Scientist: The target is a DUF2283 domain-containing protein from unclassified Candidatus Micrarchaeota.

Target sequence: MNRMQYDEDSDSLYVTISAKPAYLTAEISPRIGVDVTAEGRPVGVEILEASKVVSDLLQRKVERSEVKRLLCRINEDDAIYLNFTLGSEHAALALPKAYKSPIL

Starting binder: MTIDELFRRLAELVEESEPGEFVVEAFRFARAAILRVDPDDRDRRYRRLKRLAGFFKRNGLGEAYSALMDYLKAQ

In silico complex, binder last:
Amino acid sequence: MNRMQYDEDSDSLYVTISAKPAYLTAEISPRIGVDVTAEGRPVGVEILEASKVVSDLLQRKVERSEVKRLLCRINEDDAIYLNFTLGSEHAALALPKAYKSPIL
Amino acid sequence: MTIDELFRRLAELVEESEPGEFVVEAFRFARAAILRVDPDDRDRRYRRLKRLAGFFKRNGLGEAYSALMDYLKAQ
């Protein structure tokens, strides 16, 4: 349940997928990085400038104080889906499930 | 403070925390990735430094986190 950690000072949001160690981060966009194992399997998602990302998803200004109340559920199917809830508002972010393996 | 001075300080703080092999290797990898950034691509360097700070915080390296955040705020 508590898979999400928000650092208000840096405005960085981390969503944990599994407890396995991360080898490196695959930067899929300037604000979104996916931590992966040496085999390329996702273990976490880091969202920089999270208040701006959430503002874009909800199409309204979302302050850092509101991001602290954000909830996230993860489901994995053909992609990794981050399902955000802020009060009665809902948004989803779909991320690639497979990443190129780091050099081993 | 220069980025080289920053990384010397961060290395000291990581070593003092006596972390497991994973944390040490991840730190070395992150350092290399940050130093490879084109000097003119300051935004990318800043983002990778922020991700390193997040890594420190999640792994209980509070002093390293604080030192890195102080550096970033001075930029």

Colleague: All structures and binding outcomes here are computed predictions, not measurements.

Scientist: The first step changes the binder's phenylalanine 22 to leucine and lysine 50 to glutamate. Phe22 touches target Pro21 and Ala22; Lys50 hydrogen-bonds to target Ser10's backbone. Worth it?

Colleague: Probably not; predicted binding falls, with no reliable placement. Glutamate may suit this acidic surface poorly, but either edit could be responsible.

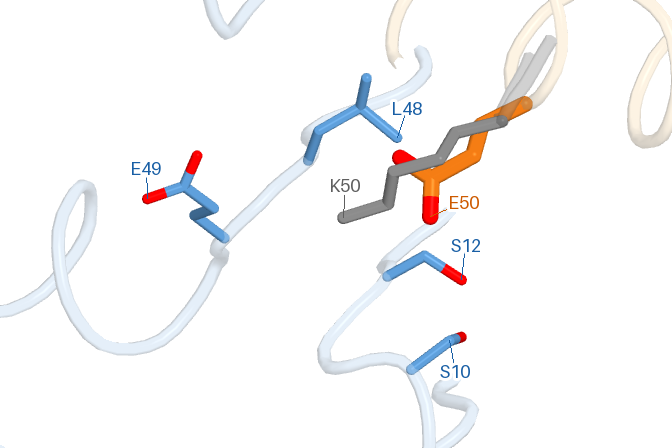
Lysine 50 to glutamate near target Ser10 and Glu49, with the old side chain gray, the new orange and target residues blue. Throughout, dashed lines are the polar contacts of just the one model drawn; a bond that most other predictions lack is treated as absent in the text.

Scientist: Is the binder worse after leucine 10 to alanine? Leu10, in helix 1, has no lasting target contact.

Colleague: Yes, it is predicted to bind worse, and its position becomes uncertain. Contacts don't explain this; perhaps Leu10 supports the fold.

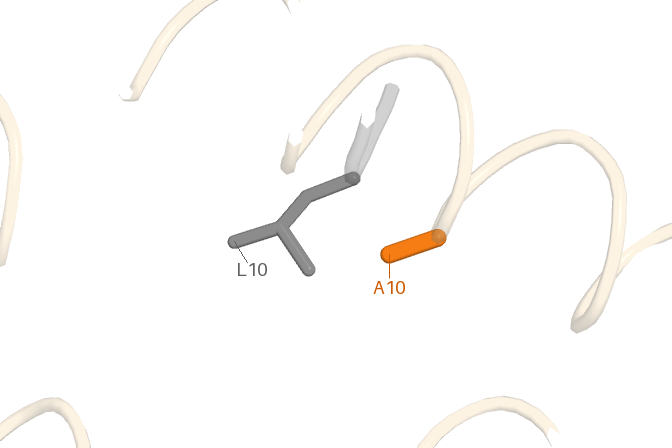
Leucine 10 to alanine, with no target residue close enough to draw.

Scientist: Take phenylalanine 22 to isoleucine, arginine 47 to glycine, arginine 48 to asparagine and lysine 73 to tryptophan. Arg47 touches target Pro30 and Leu48, Arg48 pairs with target Glu27, and Lys73 has no steady partner. Tighter or looser?

Colleague: Looser, the predictions say, with no dependable arrangement. Losing a salt bridge or putting glycine in a helix could each hurt.

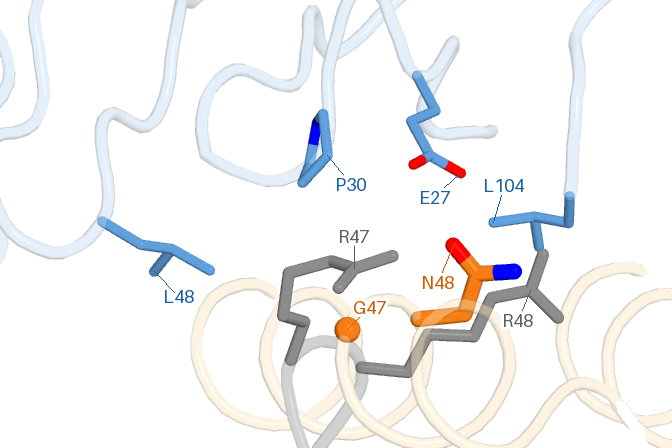
Arginine 47 to glycine and arginine 48 to asparagine near target Glu27, Pro30 and Leu48.

Scientist: How would binding shift with lysine 50 to methionine and tyrosine 65 to phenylalanine? These binder residues hydrogen-bond to target Ser10 and Asp7, respectively.

Colleague: It is expected to weaken, and the placement is unreliable. Both edits remove a hydrogen-bonding group, but their effects aren't separated.

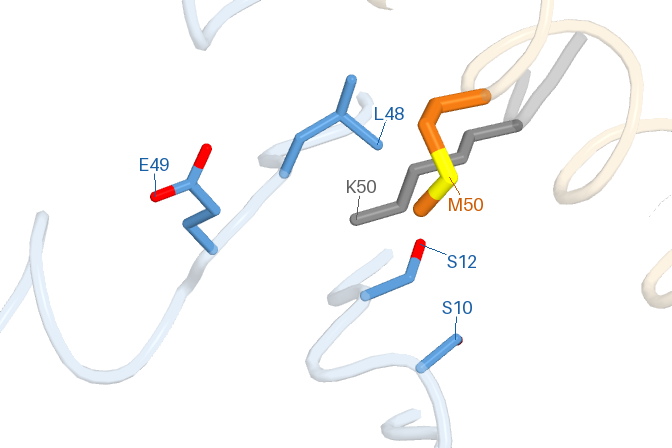
Lysine 50 to methionine near target Ser10 and Leu48.

Scientist: Are phenylalanine 29 to isoleucine and arginine 58 to phenylalanine worthwhile? Phe29 meets target Leu24; Arg58 lies against target Tyr14 and forms salt bridges with Asp35 and Glu46.

Colleague: Probably not; predicted binding drops, and no trustworthy complex emerges. Losing those salt bridges is one plausible cause.

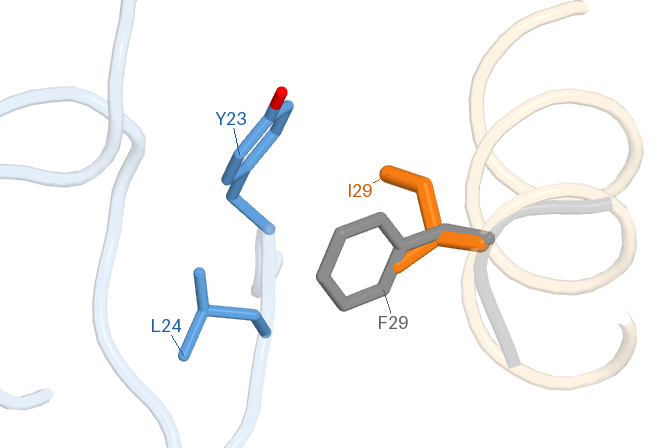
Phenylalanine 29 to isoleucine, overlaid on the earlier design's pose, near target Tyr23 and Leu24.

Scientist: Next come phenylalanine 22 to valine, arginine 47 to methionine, arginine 51 to leucine and arginine 58 to tyrosine. Arg51 pairs with target Glu27 and Glu46; the others sit as before. A worse binder?

Colleague: Yes, by prediction, again without a convincing placement. Stripping so much positive charge opposite an acidic patch may be the trouble.

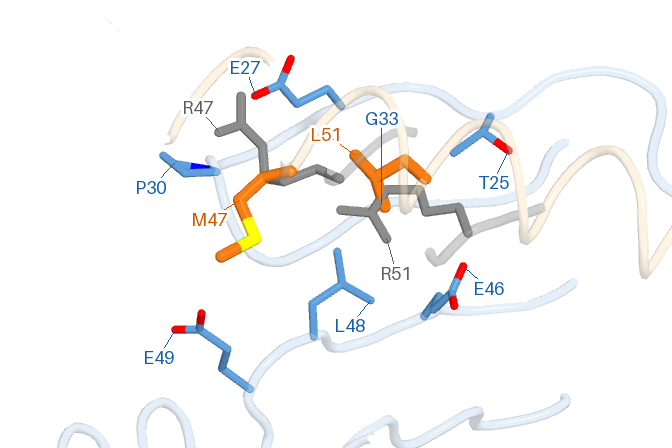
Arginine 51 to leucine and arginine 47 to methionine near target Glu27, Pro30, Glu46 and Leu48.

Scientist: Would arginine 47 to leucine alone tighten or loosen the grip? Besides touching target Pro30 and Leu48, this helix 3 arginine hydrogen-bonds to Pro30's backbone.

Colleague: Tighten it greatly, in the predictions, so this replaces the starting binder as the working design. Leu47 nestles against target Pro30, Arg31, Leu48 and Glu49, while binder Arg51 takes over the backbone bond. Leucine probably suits the nonpolar proline and leucine surfaces better.

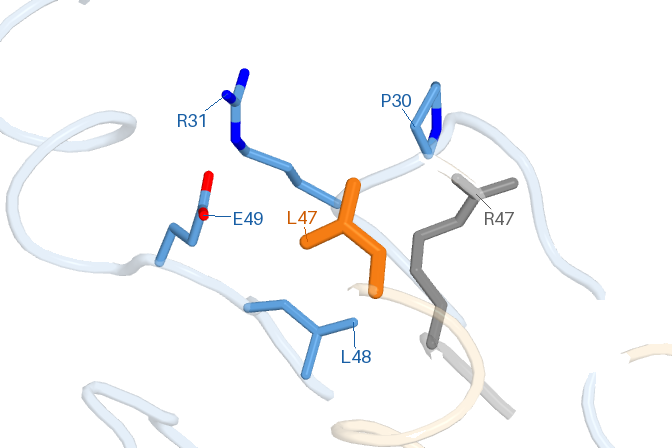
Arginine 47 to leucine among target Pro30, Arg31, Leu48 and Glu49.

Scientist: How does binding respond to lysine 50 to leucine with lysine 73 to arginine? Lys50 touches and hydrogen-bonds to target Ser10; Lys73 remains unengaged.

Colleague: It is predicted to strengthen greatly, and both edits carry forward. Leu50 contacts target Ser10 and Leu48, while Arg73 only brushes target Asp9. Extending the nonpolar patch beside binder Leu47 may help, though neither edit is isolated.

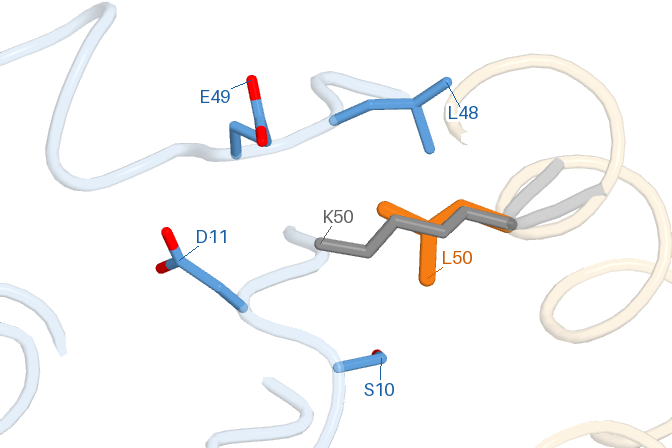
Lysine 50 to leucine near target Ser10 and Leu48.

Scientist: Is arginine 58 to aspartate worth it? Arg58 still meets target Tyr14, Asp35 and Glu46.

Colleague: No; a steep fall is predicted, with no credible placement. Aspartate cannot make those salt bridges and probably repels the target's acids.

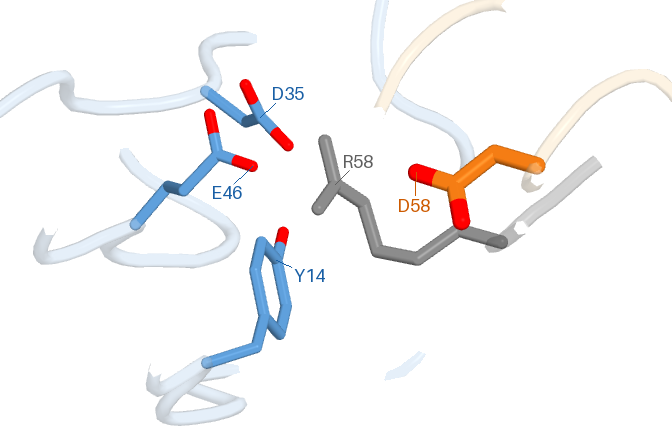
Arginine 58 to aspartate near target Tyr14, Asp35 and Glu46.

Scientist: Do leucine 47 to phenylalanine and tyrosine 65 to arginine make a worse binder? Leu47 occupies the patch around target Pro30, and Tyr65 bonds to target Asp7.

Colleague: Yes, modelled binding is worse. Phe47 keeps the same neighbours and Arg65 forms salt bridges with target Asp7 and Asp9, but binder Leu50 loses target Ser10. The ring may fit less well; the contacts don't settle it.

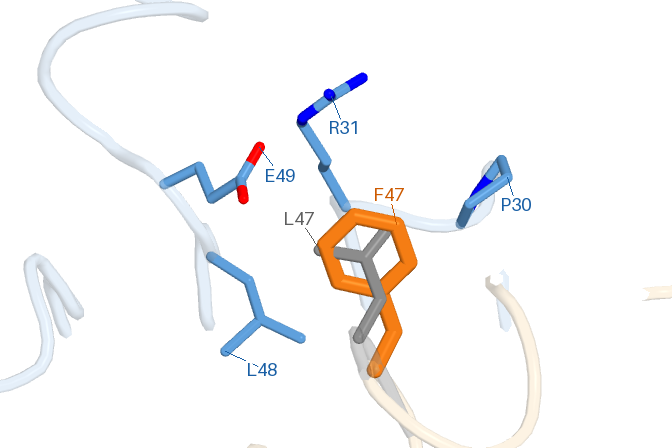
Leucine 47 to phenylalanine among target Pro30, Arg31, Leu48 and Glu49.

Scientist: Would alanine 26 to methionine tighten or loosen things? Ala26, in helix 2, has no regular target contact.

Colleague: Neither, by prediction, so it isn't kept. Met26 reaches target Leu24, but that alone apparently adds little.

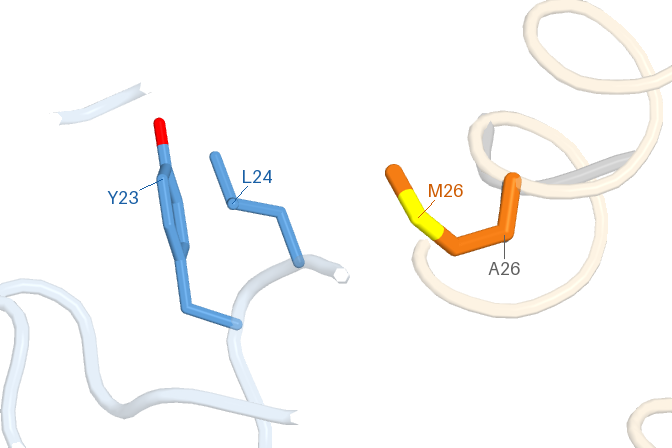
Alanine 26 to methionine near target Tyr23 and Leu24.

Scientist: How would binding shift with phenylalanine 29 to leucine? Phe29 now rests against target Ile103 and Leu104.

Colleague: No real shift is expected, and the working design stands. Leu29 merely grazes target Leu24, suggesting the ring's contacts matter little.

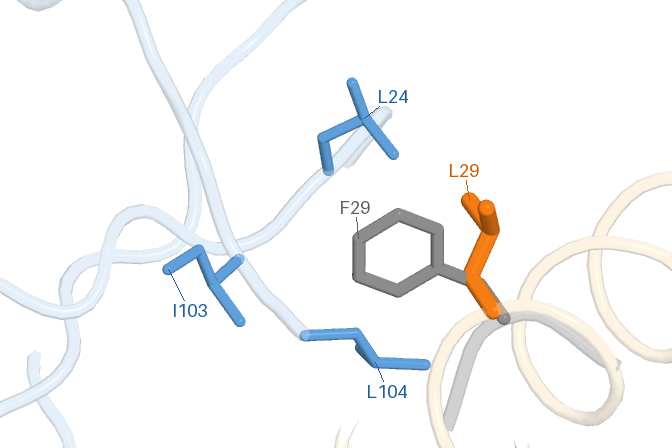
Phenylalanine 29 to leucine near target Leu24, Ile103 and Leu104.

Scientist: Consider alanine 26 to methionine and phenylalanine 29 to leucine together, plus glutamate 12 to alanine and glutamate 25 to histidine. Only Phe29 steadily touches the target beforehand. Worth it?

Colleague: Probably, yes; a gain is predicted, and all four join the working design. His25 lies against target Tyr23 and hydrogen-bonds to its backbone. Met26 contacts target Tyr23 and Leu24, Leu29 meets Leu24, and Ala12 stays unengaged. Since Met26 and Leu29 are individually neutral, the gain may reflect His25, cooperation among them, or reduced negative charge.

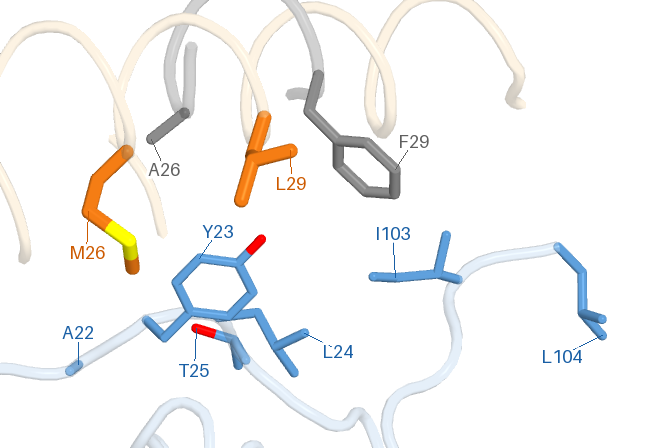
Phenylalanine 29 to leucine and alanine 26 to methionine near target Tyr23 and Leu24.

Scientist: Is it worse after methionine 26 to isoleucine, leucine 29 to alanine, arginine 44 to glutamine and lysine 57 to glutamate? The first two cover target Leu24; Arg44 pairs with target Glu27, and Lys57 with target Asp7.

Colleague: Yes, far worse in the predictions. Ile26 only skims target Tyr23, binder His25 loses it, and Ala29 and Gln44 have no steady partners. Glu57 puts negative charge beside target Asp7. Lost packing and repulsion could both contribute.

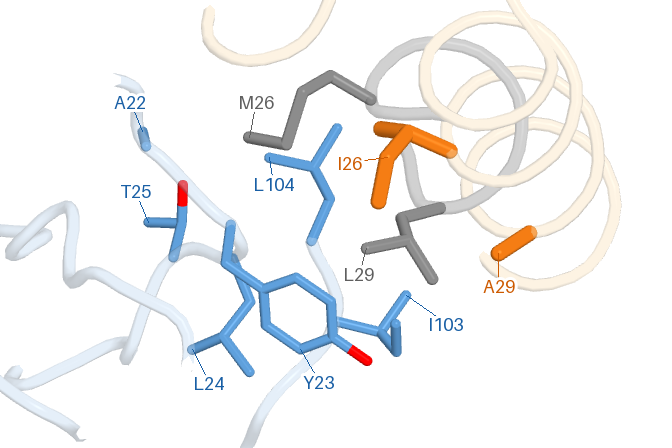
Methionine 26 to isoleucine and leucine 29 to alanine near target Tyr23 and Leu24.

Scientist: Does arginine 58 to tyrosine alone tighten or loosen the hold? Arg58 currently touches target Tyr14 and pairs with Glu46.

Colleague: It is predicted to loosen it sharply. Tyr58 touches target Gln5 and Tyr14 and hydrogen-bonds to the backbone at Gln5, Asp7 and Ser12. These apparently cannot replace the salt bridge. Together with the aspartate result, that suggests positive charge matters here.

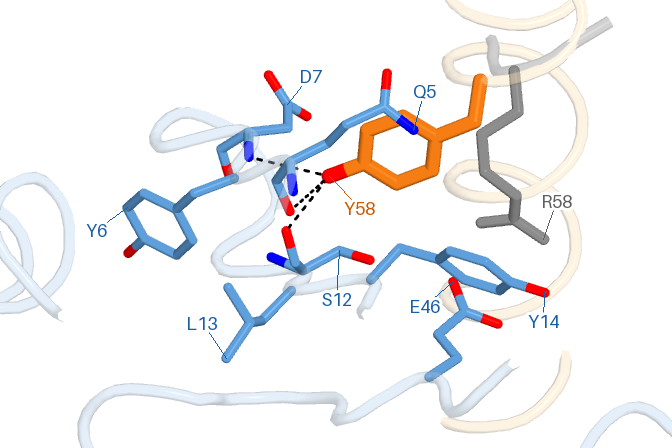
Arginine 58 to tyrosine near target Gln5, Asp7, Ser12, Tyr14 and Glu46.

Scientist: What shift follows histidine 25 to isoleucine with methionine 69 to serine? His25 holds target Tyr23, and Met69, in helix 4, touches target Ser10.

Colleague: Modelled binding weakens greatly. Neither replacement keeps a steady contact, and binder Met26, Leu29 and Leu50 each lose a partner. The original residues may help seat their neighbours, though either edit could dominate.

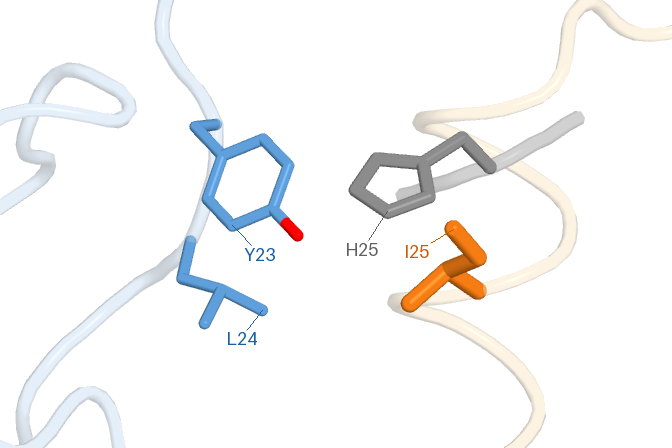
Histidine 25 to isoleucine near target Tyr23 and Leu24.

Scientist: Take phenylalanine 22 to leucine, leucine 29 to glutamate, leucine 50 to valine and tyrosine 65 to leucine. The old residues contact target Ala22, Leu24, Ser10 with Leu48, and Asp7, respectively. Worthwhile?

Colleague: Not for binding; little change is expected, so none is kept. Leu22 meets target Pro21 and Tyr23, Glu29 still touches Leu24, Val50 makes only glancing contacts, and Leu65 loses Asp7. These positions may be tolerant, or gains may offset losses.

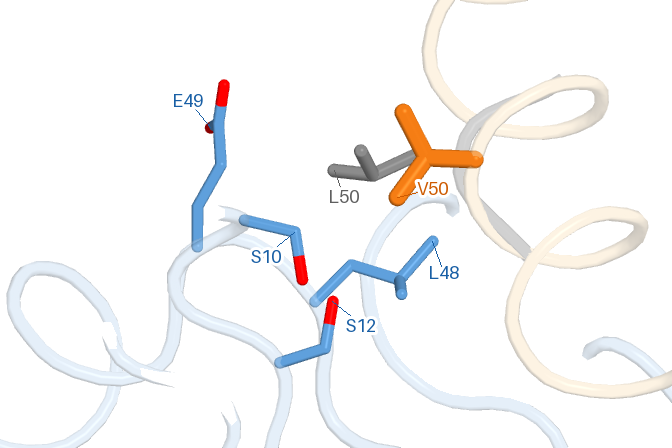
Leucine 50 to valine near target Ser10, Ser12 and Leu48.

Scientist: Which design comes out best?

Colleague: The working design, carrying Ala12, His25, Met26, Leu29, Leu47, Leu50 and Arg73. Its interface is confidently modelled, and its predicted binding far exceeds the starting binder's.

Final binder: MTIDELFRRLAALVEESEPGEFVVHMFRLARAAILRVDPDDRDRRYLRLLRLAGFFKRNGLGEAYSALMDYLRAQ

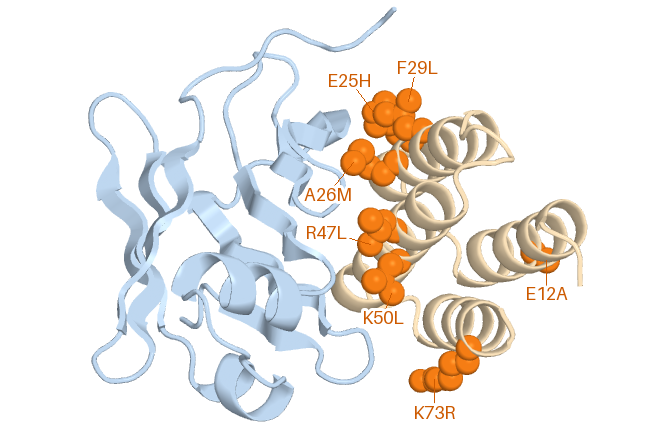
The final complex, target pale blue and binder pale orange, with side chains that differ from the start as orange spheres.

Scientist: So what does this target want?

Colleague: The predictions favor a binder whose helix 3 combines nonpolar packing with positive charge. Leucines at 47 and 50 cover target Leu48 and the loops around Pro30 and Ser10. Arg58 pairs with target Glu46 and is the best-supported charge. Arg44, Arg48 and Arg51 meet target Glu27, and Lys57 meets Asp7, though their edits are never isolated.

On helix 2, they favor a hydrogen-bonding histidine at 25 alongside Met26, against target Tyr23 and Leu24. Binder Met69 against target Ser10 may also matter, while positions 22, 29 and 65 look more flexible. Avoid acidic residues facing the target's acids, aromatic replacements for Arg58, and trimming the binder's Leu10 to alanine.